Biochemist: The target is a thioesterase domain-containing protein from Alphaproteobacteria.

Target sequence: MSAPRTAIGQAMELPPYAEWLGCSIDWVDDTPQLVMPFGEHVMGWPGLLQGGAIAGLLEVAGIAALTHRLAGEGTARIKPVTITTNYLRTGRDRHPTRAVGVILRLGQRTANVEAVAWQEDRDQPIATARLNYRILRG

Starting nanobody: EVQLVESGGGLVQAGGSLRLSCVASGIINDNREMAWYRQPPGNERDWVATIWRDYIWYADSVKGRFTVSRDNAKNTLYLQMNSLEPEDTATYYCWDGYRDIWGQGTLVTVSS

Here is the predicted structure of the unmutated complex.
């Protein structure tokens, strides 16, 4: 097993950057939801999330969604190709930041994913991203 | 079905203390994000404090006076309120961030 266990989730391999962000996984309706604590490691201005941390969290959420979807399909590597991030609201030291990836299209060699990050209300996200991935199947 | 029931509200003089409880009908644990909010009369609901694992965040207006804690064995979230001020008068609500579920609230009135 190559990935750490979460408190309530199944084991999943995430990129090392997820560990730097302090991410863990909450499994919600068999969907991996990333949870990033607020702390100095992700702070920009006092009390505010850094934009780079939010963008990183969104990318990790996309990887988590694809890794979960591709589980049991043999060895596959997922390489990011493009990411377009939209910053919508300021993240604050009030809540952990949660993110989830939603697979829009999964082909043999490519995948399109939308990622959403929020703190209090998923319907009022702090940021979203559109991600395109290349899938290398062996 | 998870329900949240707040209790412990009442009338207290300024400078006094109260301890609010929020009992969940289902199991809670450290991974479950929970929070206290309050709604002053005639105003919007305001965030007070959040607890998730070993992380706790407080609104600036209550830092140093309020303490959140939980007892997972009793499925209970607590809010200890000290040095109460008339501005703390509100209906206090417990929130379960995992399911986005709210309690019915408990009224705290702080008189001068």
């Amino acid at each position: 097993m190559s990935a750490p266990r979460t408190a309530i989730g199944q084991a999943m391999e995430l990129p090392p950057y997820a560990e730097w962000l302090g991410c863990s996984i909450d499994w919600v309706d068999d969907t991996p939801q990333l949870v990033m604590p607020f702390g100095e490691h992700v702070m920009g201005w006092p009390g505010l999330l850094q934009g780079g941390a939010i963008a990183g969290l969104l990318e990790v959420a996309g990887i988590a969604a694809l890794t979960h979807r591709l589980a049991g399909e043999g060895t596959a590597r997922i390489k990011p190709v493009t990411i377009t991030t939209n910053y919508l609201r300021t993240g604050r030291d009030r809540h952990p930041t949660r993110a989830v990836g939603v697979i829009l299209r999964l082909g043999q060699r490519t995948a399109n994913v939308e990622a959403v990050a929020w703190q209090e209300d998923r319907d009022q996200p702090i940021a979203t991203a559109r991600l395109n991935y290349r899938i290398l199947r062996g | 079905e998870v329900q949240l029931v707040e209790s412990g509200g009442g009338l207290v003089q300024a400078g006094g203390s109260l301890r609010l409880s929020c009992v969940a009908s289902g199991i809670i644990n450290d991974n479950r994000e929970m929070a206290w909010y309050r709604q002053p009369p005639g105003n919007e609901r305001d965030w007070v404090a959040t607890i998730w694992r070993d992380y706790i965040w407080y609104a600036d207006s209550v830092k140093g006076r309020f303490t959140v804690s939980r007892d997972n064995a009793k499925n209970t979230l607590y809010l200890q309120m000290n040095s109460l001020e008339p501005e703390d008068t509100a209906t206090y609500y417990c929130w379960d961030g995992y399911r986005d579920i709210w309690g019915q609230g408990t009224l705290v009135t702080v008189s001068s």

Structural biologist: All structures and binding outcomes here are computer predictions, not measurements.

Biochemist: Numbering sequentially along each chain, what does the nanobody replacement T50K do?

Structural biologist: It ranks far worse than the starting design. T50, in CDR2, hydrogen-bonds to the backbone of the target's R94, whereas the lysine variant cannot be placed reliably on the target. Lysine is probably too long for that close approach, and its positive charge may be unwelcome near an arginine. The starting sequence remains the working design.

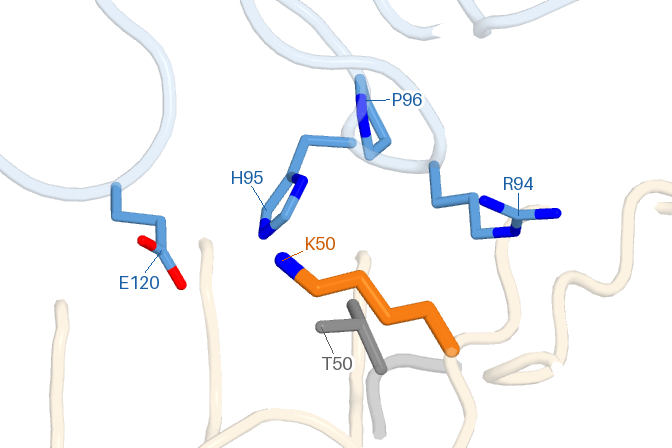
T50K beside target residues R94, H95 and P96, with the old side chain gray, the new one orange and the target blue. Only one of the repeated predictions is pictured each time, with dashes for its possible hydrogen bonds; the discussion ignores those that don't recur across predictions.

Biochemist: What about W52Y, also in CDR2?

Structural biologist: This replacement is predicted to improve binding. The tryptophan rests against the target's V35, P37 and P96. Tyrosine keeps V35 and P96 and adds a hydrogen bond to the target's S24, while the binder's Y98 gains contact with the target's D26. A ring tipped with a hydroxyl seems to suit a nonpolar patch with a serine at its edge. Y52 joins the working design.

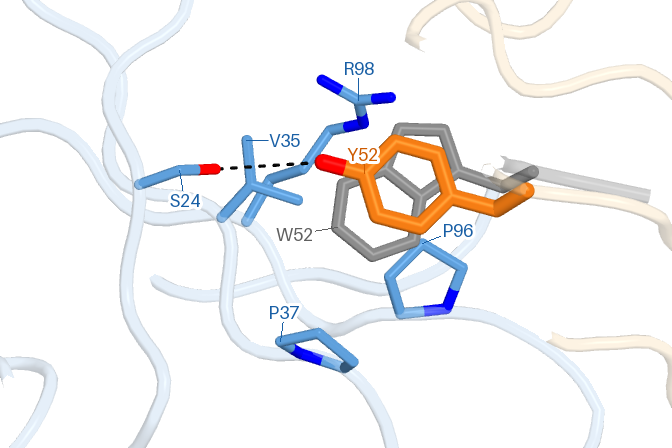
W52Y with target residues S24, V35, P37 and P96.

Biochemist: And the same exchange further along CDR2, W57Y?

Structural biologist: It ranks better and is carried forward. W57 lies against the target's F38 and the loop from D93 to P96. Tyrosine gives up P96, keeps the rest and forms a hydrogen bond to the backbone of F38. Elsewhere in the binder, Y52 now reaches the target's P37, and R53 loses its hydrogen bond to the target's S24. The likely advantage is a new polar anchor with little loss of aromatic contact.

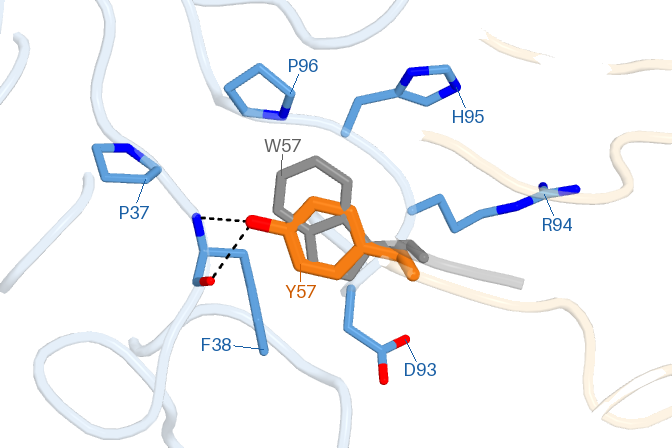
W57Y with target residues F38, D93, R94, H95 and P96.

Biochemist: How does D54E fare in that same binder loop?

Structural biologist: The ranking is essentially unchanged. Neither aspartate nor glutamate makes lasting contact with the target, so lengthening the side chain by one carbon at the same charge has little to act on. The working design keeps D54.

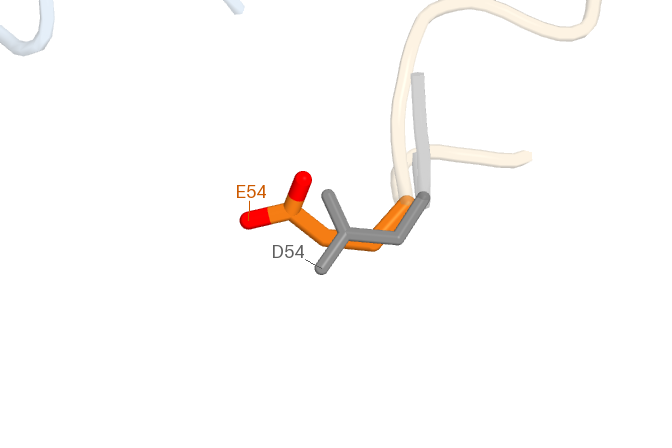
D54E, with no target residue near enough to be drawn.

Biochemist: What happens with Y52H?

Structural biologist: It is predicted to destabilize the complex greatly, so Y52 stays. No dependable binding arrangement emerges for histidine. Although it can form hydrogen bonds, its ring is smaller and more polar, and it probably cannot cover the target's V35, P37 and P96 while reaching S24 as tyrosine does.

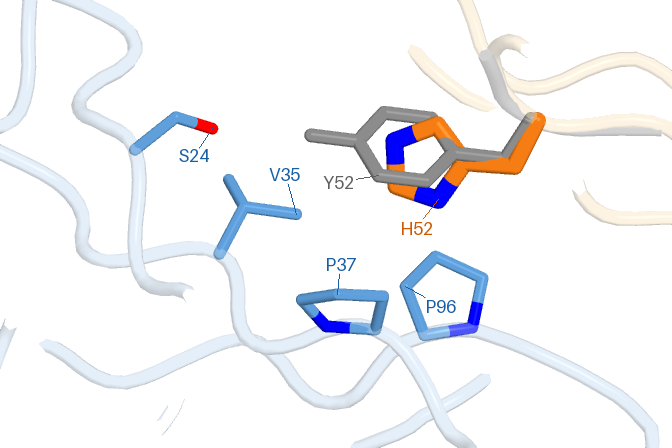
Y52H laid onto the earlier design's pose, with target residues S24, V35, P37 and P96.

Biochemist: The next step is Y55M. How does it rank?

Structural biologist: Far worse, and the tyrosine is retained. In the working design, this CDR2 residue leans against the target's P37 and F38; with methionine, the position of the whole nanobody becomes uncertain. Flat aromatic rings sit well against proline and phenylalanine, and a flexible chain may be a poor substitute even though it is hydrophobic.

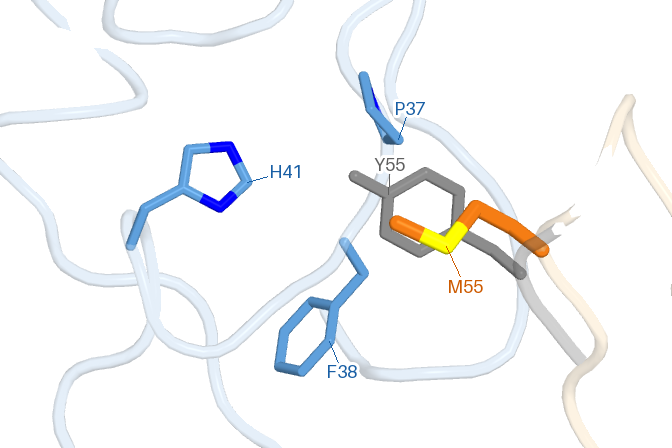
Y55M with target residues P37, F38 and H41.

Biochemist: What is the result of Y52G?

Structural biologist: Predicted binding is severely impaired, and the replacement is dropped. Glycine has no side chain to meet the target's S24 or cover V35, P37 and P96, and it may also loosen CDR2. Either could explain why the prediction finds no clear placement for this variant.

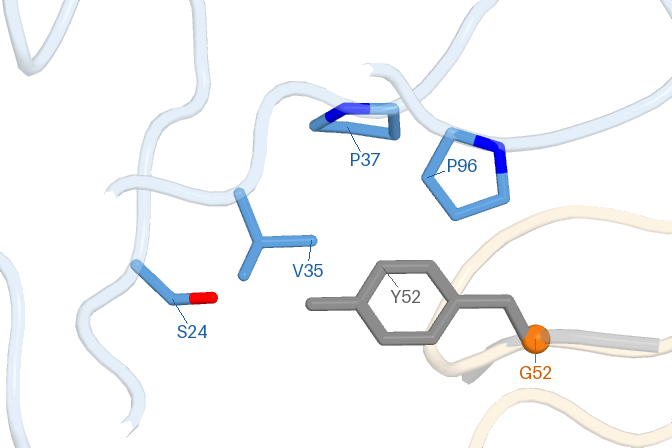
Y52G laid onto the earlier design's pose, with target residues S24, V35, P37 and P96.

Biochemist: And Y57H?

Structural biologist: That ranks much worse than the working design. Y57 bridges two target loops, bonding to the backbone of F38 while lying along D93, R94 and H95. The histidine variant has no trustworthy docked structure, plausibly because its shorter side chain cannot do both jobs. Y57 remains.

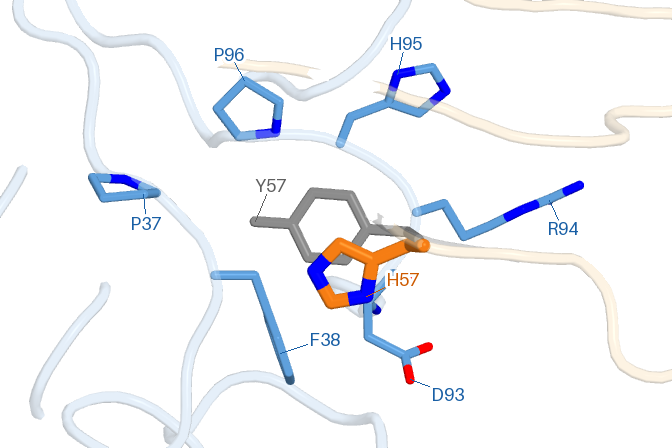
Y57H laid onto the earlier design's pose, with target residues F38, D93, R94 and H95.

Biochemist: Returning to binder position 50, what does T50N do?

Structural biologist: It is predicted to destabilize the complex sharply, so T50 is kept. Threonine's hydrogen bond to the target's R94 backbone gives way to an unresolved binding arrangement. Asparagine is neutral, so charge cannot explain both this result and the lysine one. The site more likely needs threonine's compact, branched shape and the exact position of its hydroxyl.

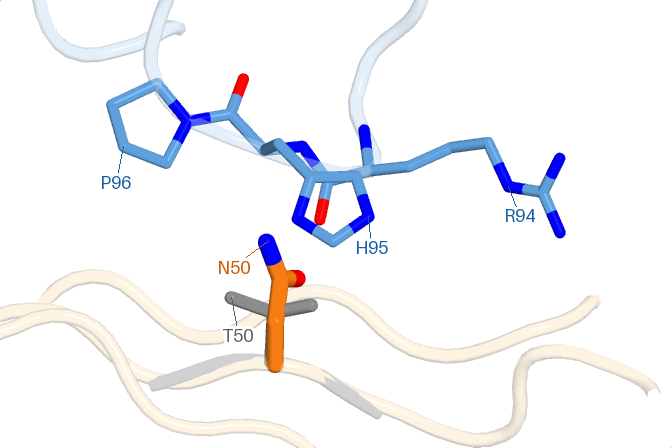
T50N laid onto the earlier design's pose, with target residues R94, H95 and P96.

Biochemist: What about Y52W, restoring the original residue now that position 57 is tyrosine?

Structural biologist: It ranks far worse and is not adopted. Tryptophan still touches the target's V35, P37 and P96, but the hydrogen bond to S24 disappears, the nanobody shifts, and its Y98 loses contact with the target's D26. This supports the value of the tyrosine hydroxyl. The drop is larger than the earlier gain from W52Y, which suggests that the effect of position 52 depends on what occupies 57.

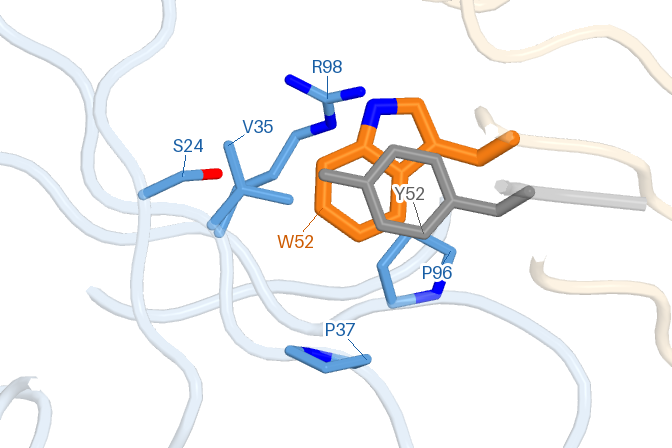
Y52W with target residues S24, V35, P37 and P96.

Biochemist: How does Y57R compare with the working design?

Structural biologist: It is predicted to impair binding heavily, and we stay with tyrosine. The variant does not dock convincingly. Arginine has length and hydrogen-bond donors, but it is flexible and lacks a ring to lay against the target's F38 and H95. Its charge could pair with the target's D93, but could also be repelled by R94.

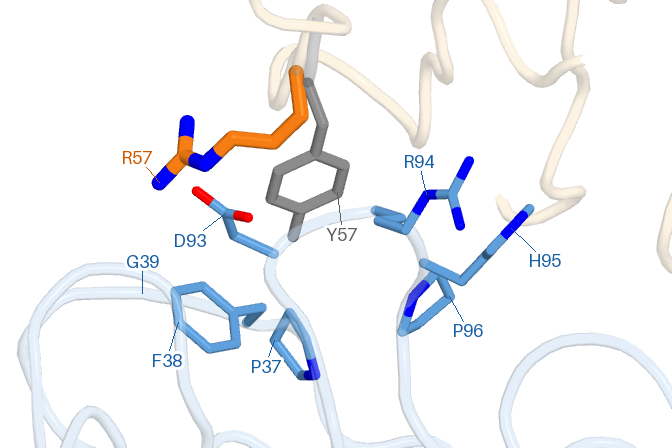
Y57R laid onto the earlier design's pose, with target residues F38, D93, R94 and H95.

Biochemist: And a nonpolar residue there, Y57L?

Structural biologist: Leucine ranks far worse too, and is set aside. Its side chain cannot bond to the target's F38 backbone, and no reliable complex is predicted. The original tryptophan also lacks that bond yet docks, so the loss of a broad, flat surface probably matters as well.

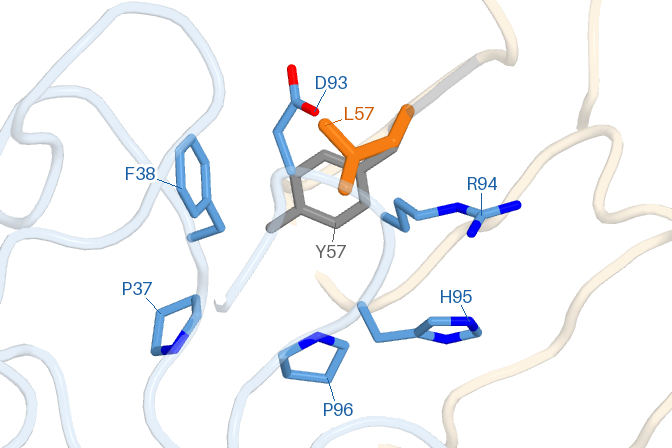
Y57L laid onto the earlier design's pose, with target residues F38, D93, R94 and H95.

Biochemist: What does leucine do in the step Y52L?

Structural biologist: It ranks worse, though less drastically than the other replacements of Y52, and is not kept. Leucine preserves the contacts with the target's V35, P37 and P96 but loses the bond to S24, and the nanobody moves. The binder's W47 gains contact with the target's H95, and its T50 and Y57 with P96. However, the binder's E33 and Y37 both lose hydrogen bonds to H95, and Y37 no longer rests against the target's E120. The new contacts apparently do not repay those losses. Why leucine is better tolerated than tryptophan is unclear from the contacts.

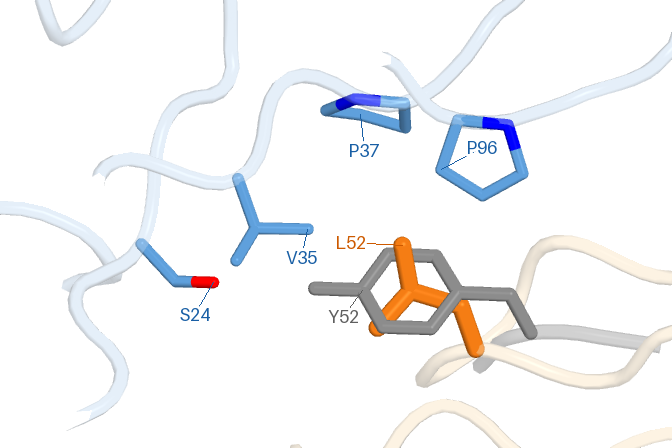
Y52L with target residues S24, V35, P37 and P96.

Biochemist: What is the outcome for Y57V?

Structural biologist: The complex is predicted to be strongly destabilized, so the working design stands. Valine is short and branches close to the backbone. It probably cannot span the gap between the target's F38 and the D93 to H95 stretch, and the nanobody's placement is left in doubt.

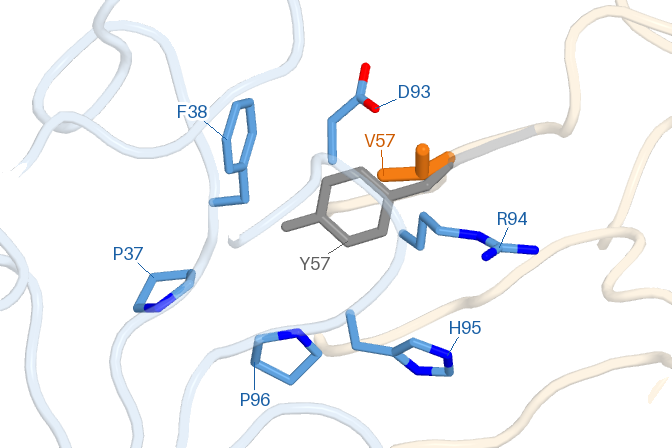
Y57V laid onto the earlier design's pose, with target residues F38, D93, R94 and H95.

Biochemist: And Y57S?

Structural biologist: Serine ranks much worse and is discarded, again without a credible docked structure. It has a hydroxyl, as tyrosine does, but presumably holds it too far from the target's F38 backbone. The tyrosine ring seems to serve both as a contact surface and as a rigid spacer for that group.

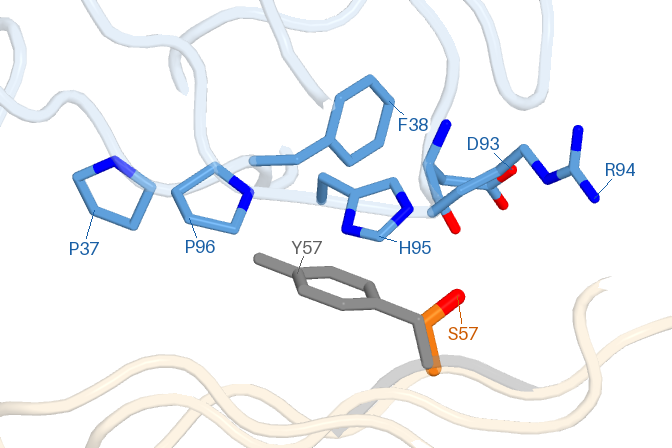
Y57S laid onto the earlier design's pose, with target residues F38, D93, R94 and H95.

Biochemist: Moving to CDR1, what does E33Y do?

Structural biologist: It is predicted to impair binding severely, so E33 stays. The glutamate hydrogen-bonds to the target's H95, touches P96 and forms a salt bridge with R98. With tyrosine, the prediction cannot settle on a binding arrangement. Removing the charge rules out the salt bridge, and the added bulk may crowd the site; this step does not separate the two effects.

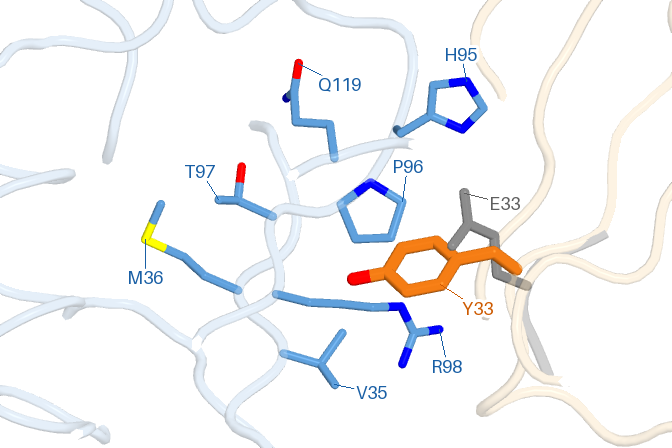
E33Y laid onto the earlier design's pose, with target residues H95, P96 and R98.

Biochemist: And D100Q, in CDR3?

Structural biologist: It is predicted to stabilize the complex and enters the working design. The aspartate has no persistent target contact, and glutamine only grazes the target's W118, E120 and R122. The clearer changes lie elsewhere: the binder's R99 gains a salt bridge with the target's D29, and its Y37 gains close contact with the target's H95. Removing a negative charge may ease the approach to E120 or free R99 to pair with D29, so the benefit may be largely indirect.

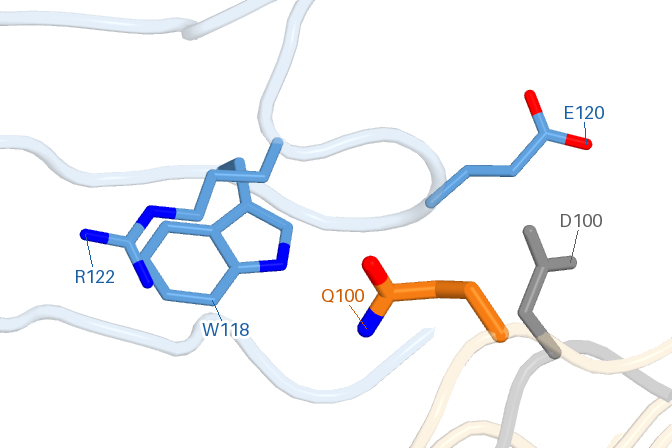
D100Q with target residues W118, E120 and R122.

Biochemist: Which design comes out best overall?

Structural biologist: The one carrying W52Y, W57Y and D100Q. It ranks far better than the start, and its interface is predicted with confidence.

Final nanobody: EVQLVESGGGLVQAGGSLRLSCVASGIINDNREMAWYRQPPGNERDWVATIYRDYIYYADSVKGRFTVSRDNAKNTLYLQMNSLEPEDTATYYCWDGYRQIWGQGTLVTVSS

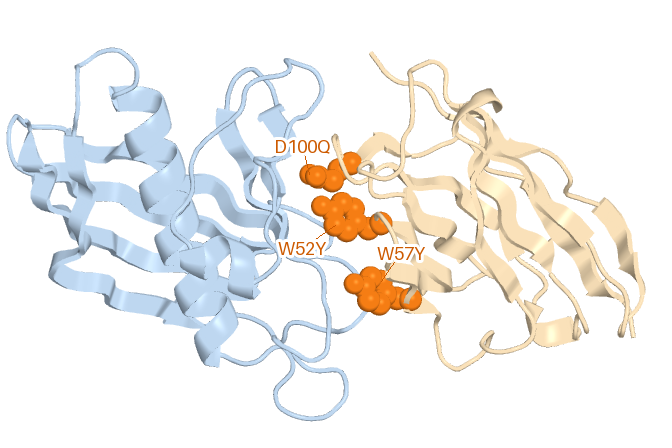
The whole final complex, with the target pale blue, the binder pale orange and the side chains that differ from the start as orange spheres.

Biochemist: So what does this target want from a binder?

Structural biologist: The predictions favor three tyrosines in CDR2. Y52 covers the target's V35, P37 and P96 and bonds to S24, Y55 rests on P37, and Y57 links the F38 backbone to the D93 to H95 loop. They also favor a compact threonine at binder position 50 for the target's R94 backbone, a glutamate at 33 for H95 and R98, and neutral glutamine over aspartate at 100. Position 54 accepts either acidic residue.

Other binder residues contribute, though no replacement tests them. Y37 and W95 meet the target's H95 and E120, and W47 meets R94. In CDR3, the G97 backbone bonds to the target's R98, Y98 lies along D26 to V28, and R99 pairs with D29.

The predictions argue against longer side chains at 50, methionine at 55 and tyrosine at 33. At 52 and 57, they disfavor residues offering only bulk, hydrophobicity or a polar group: both sites appear to want an aromatic ring with a hydroxyl at its tip.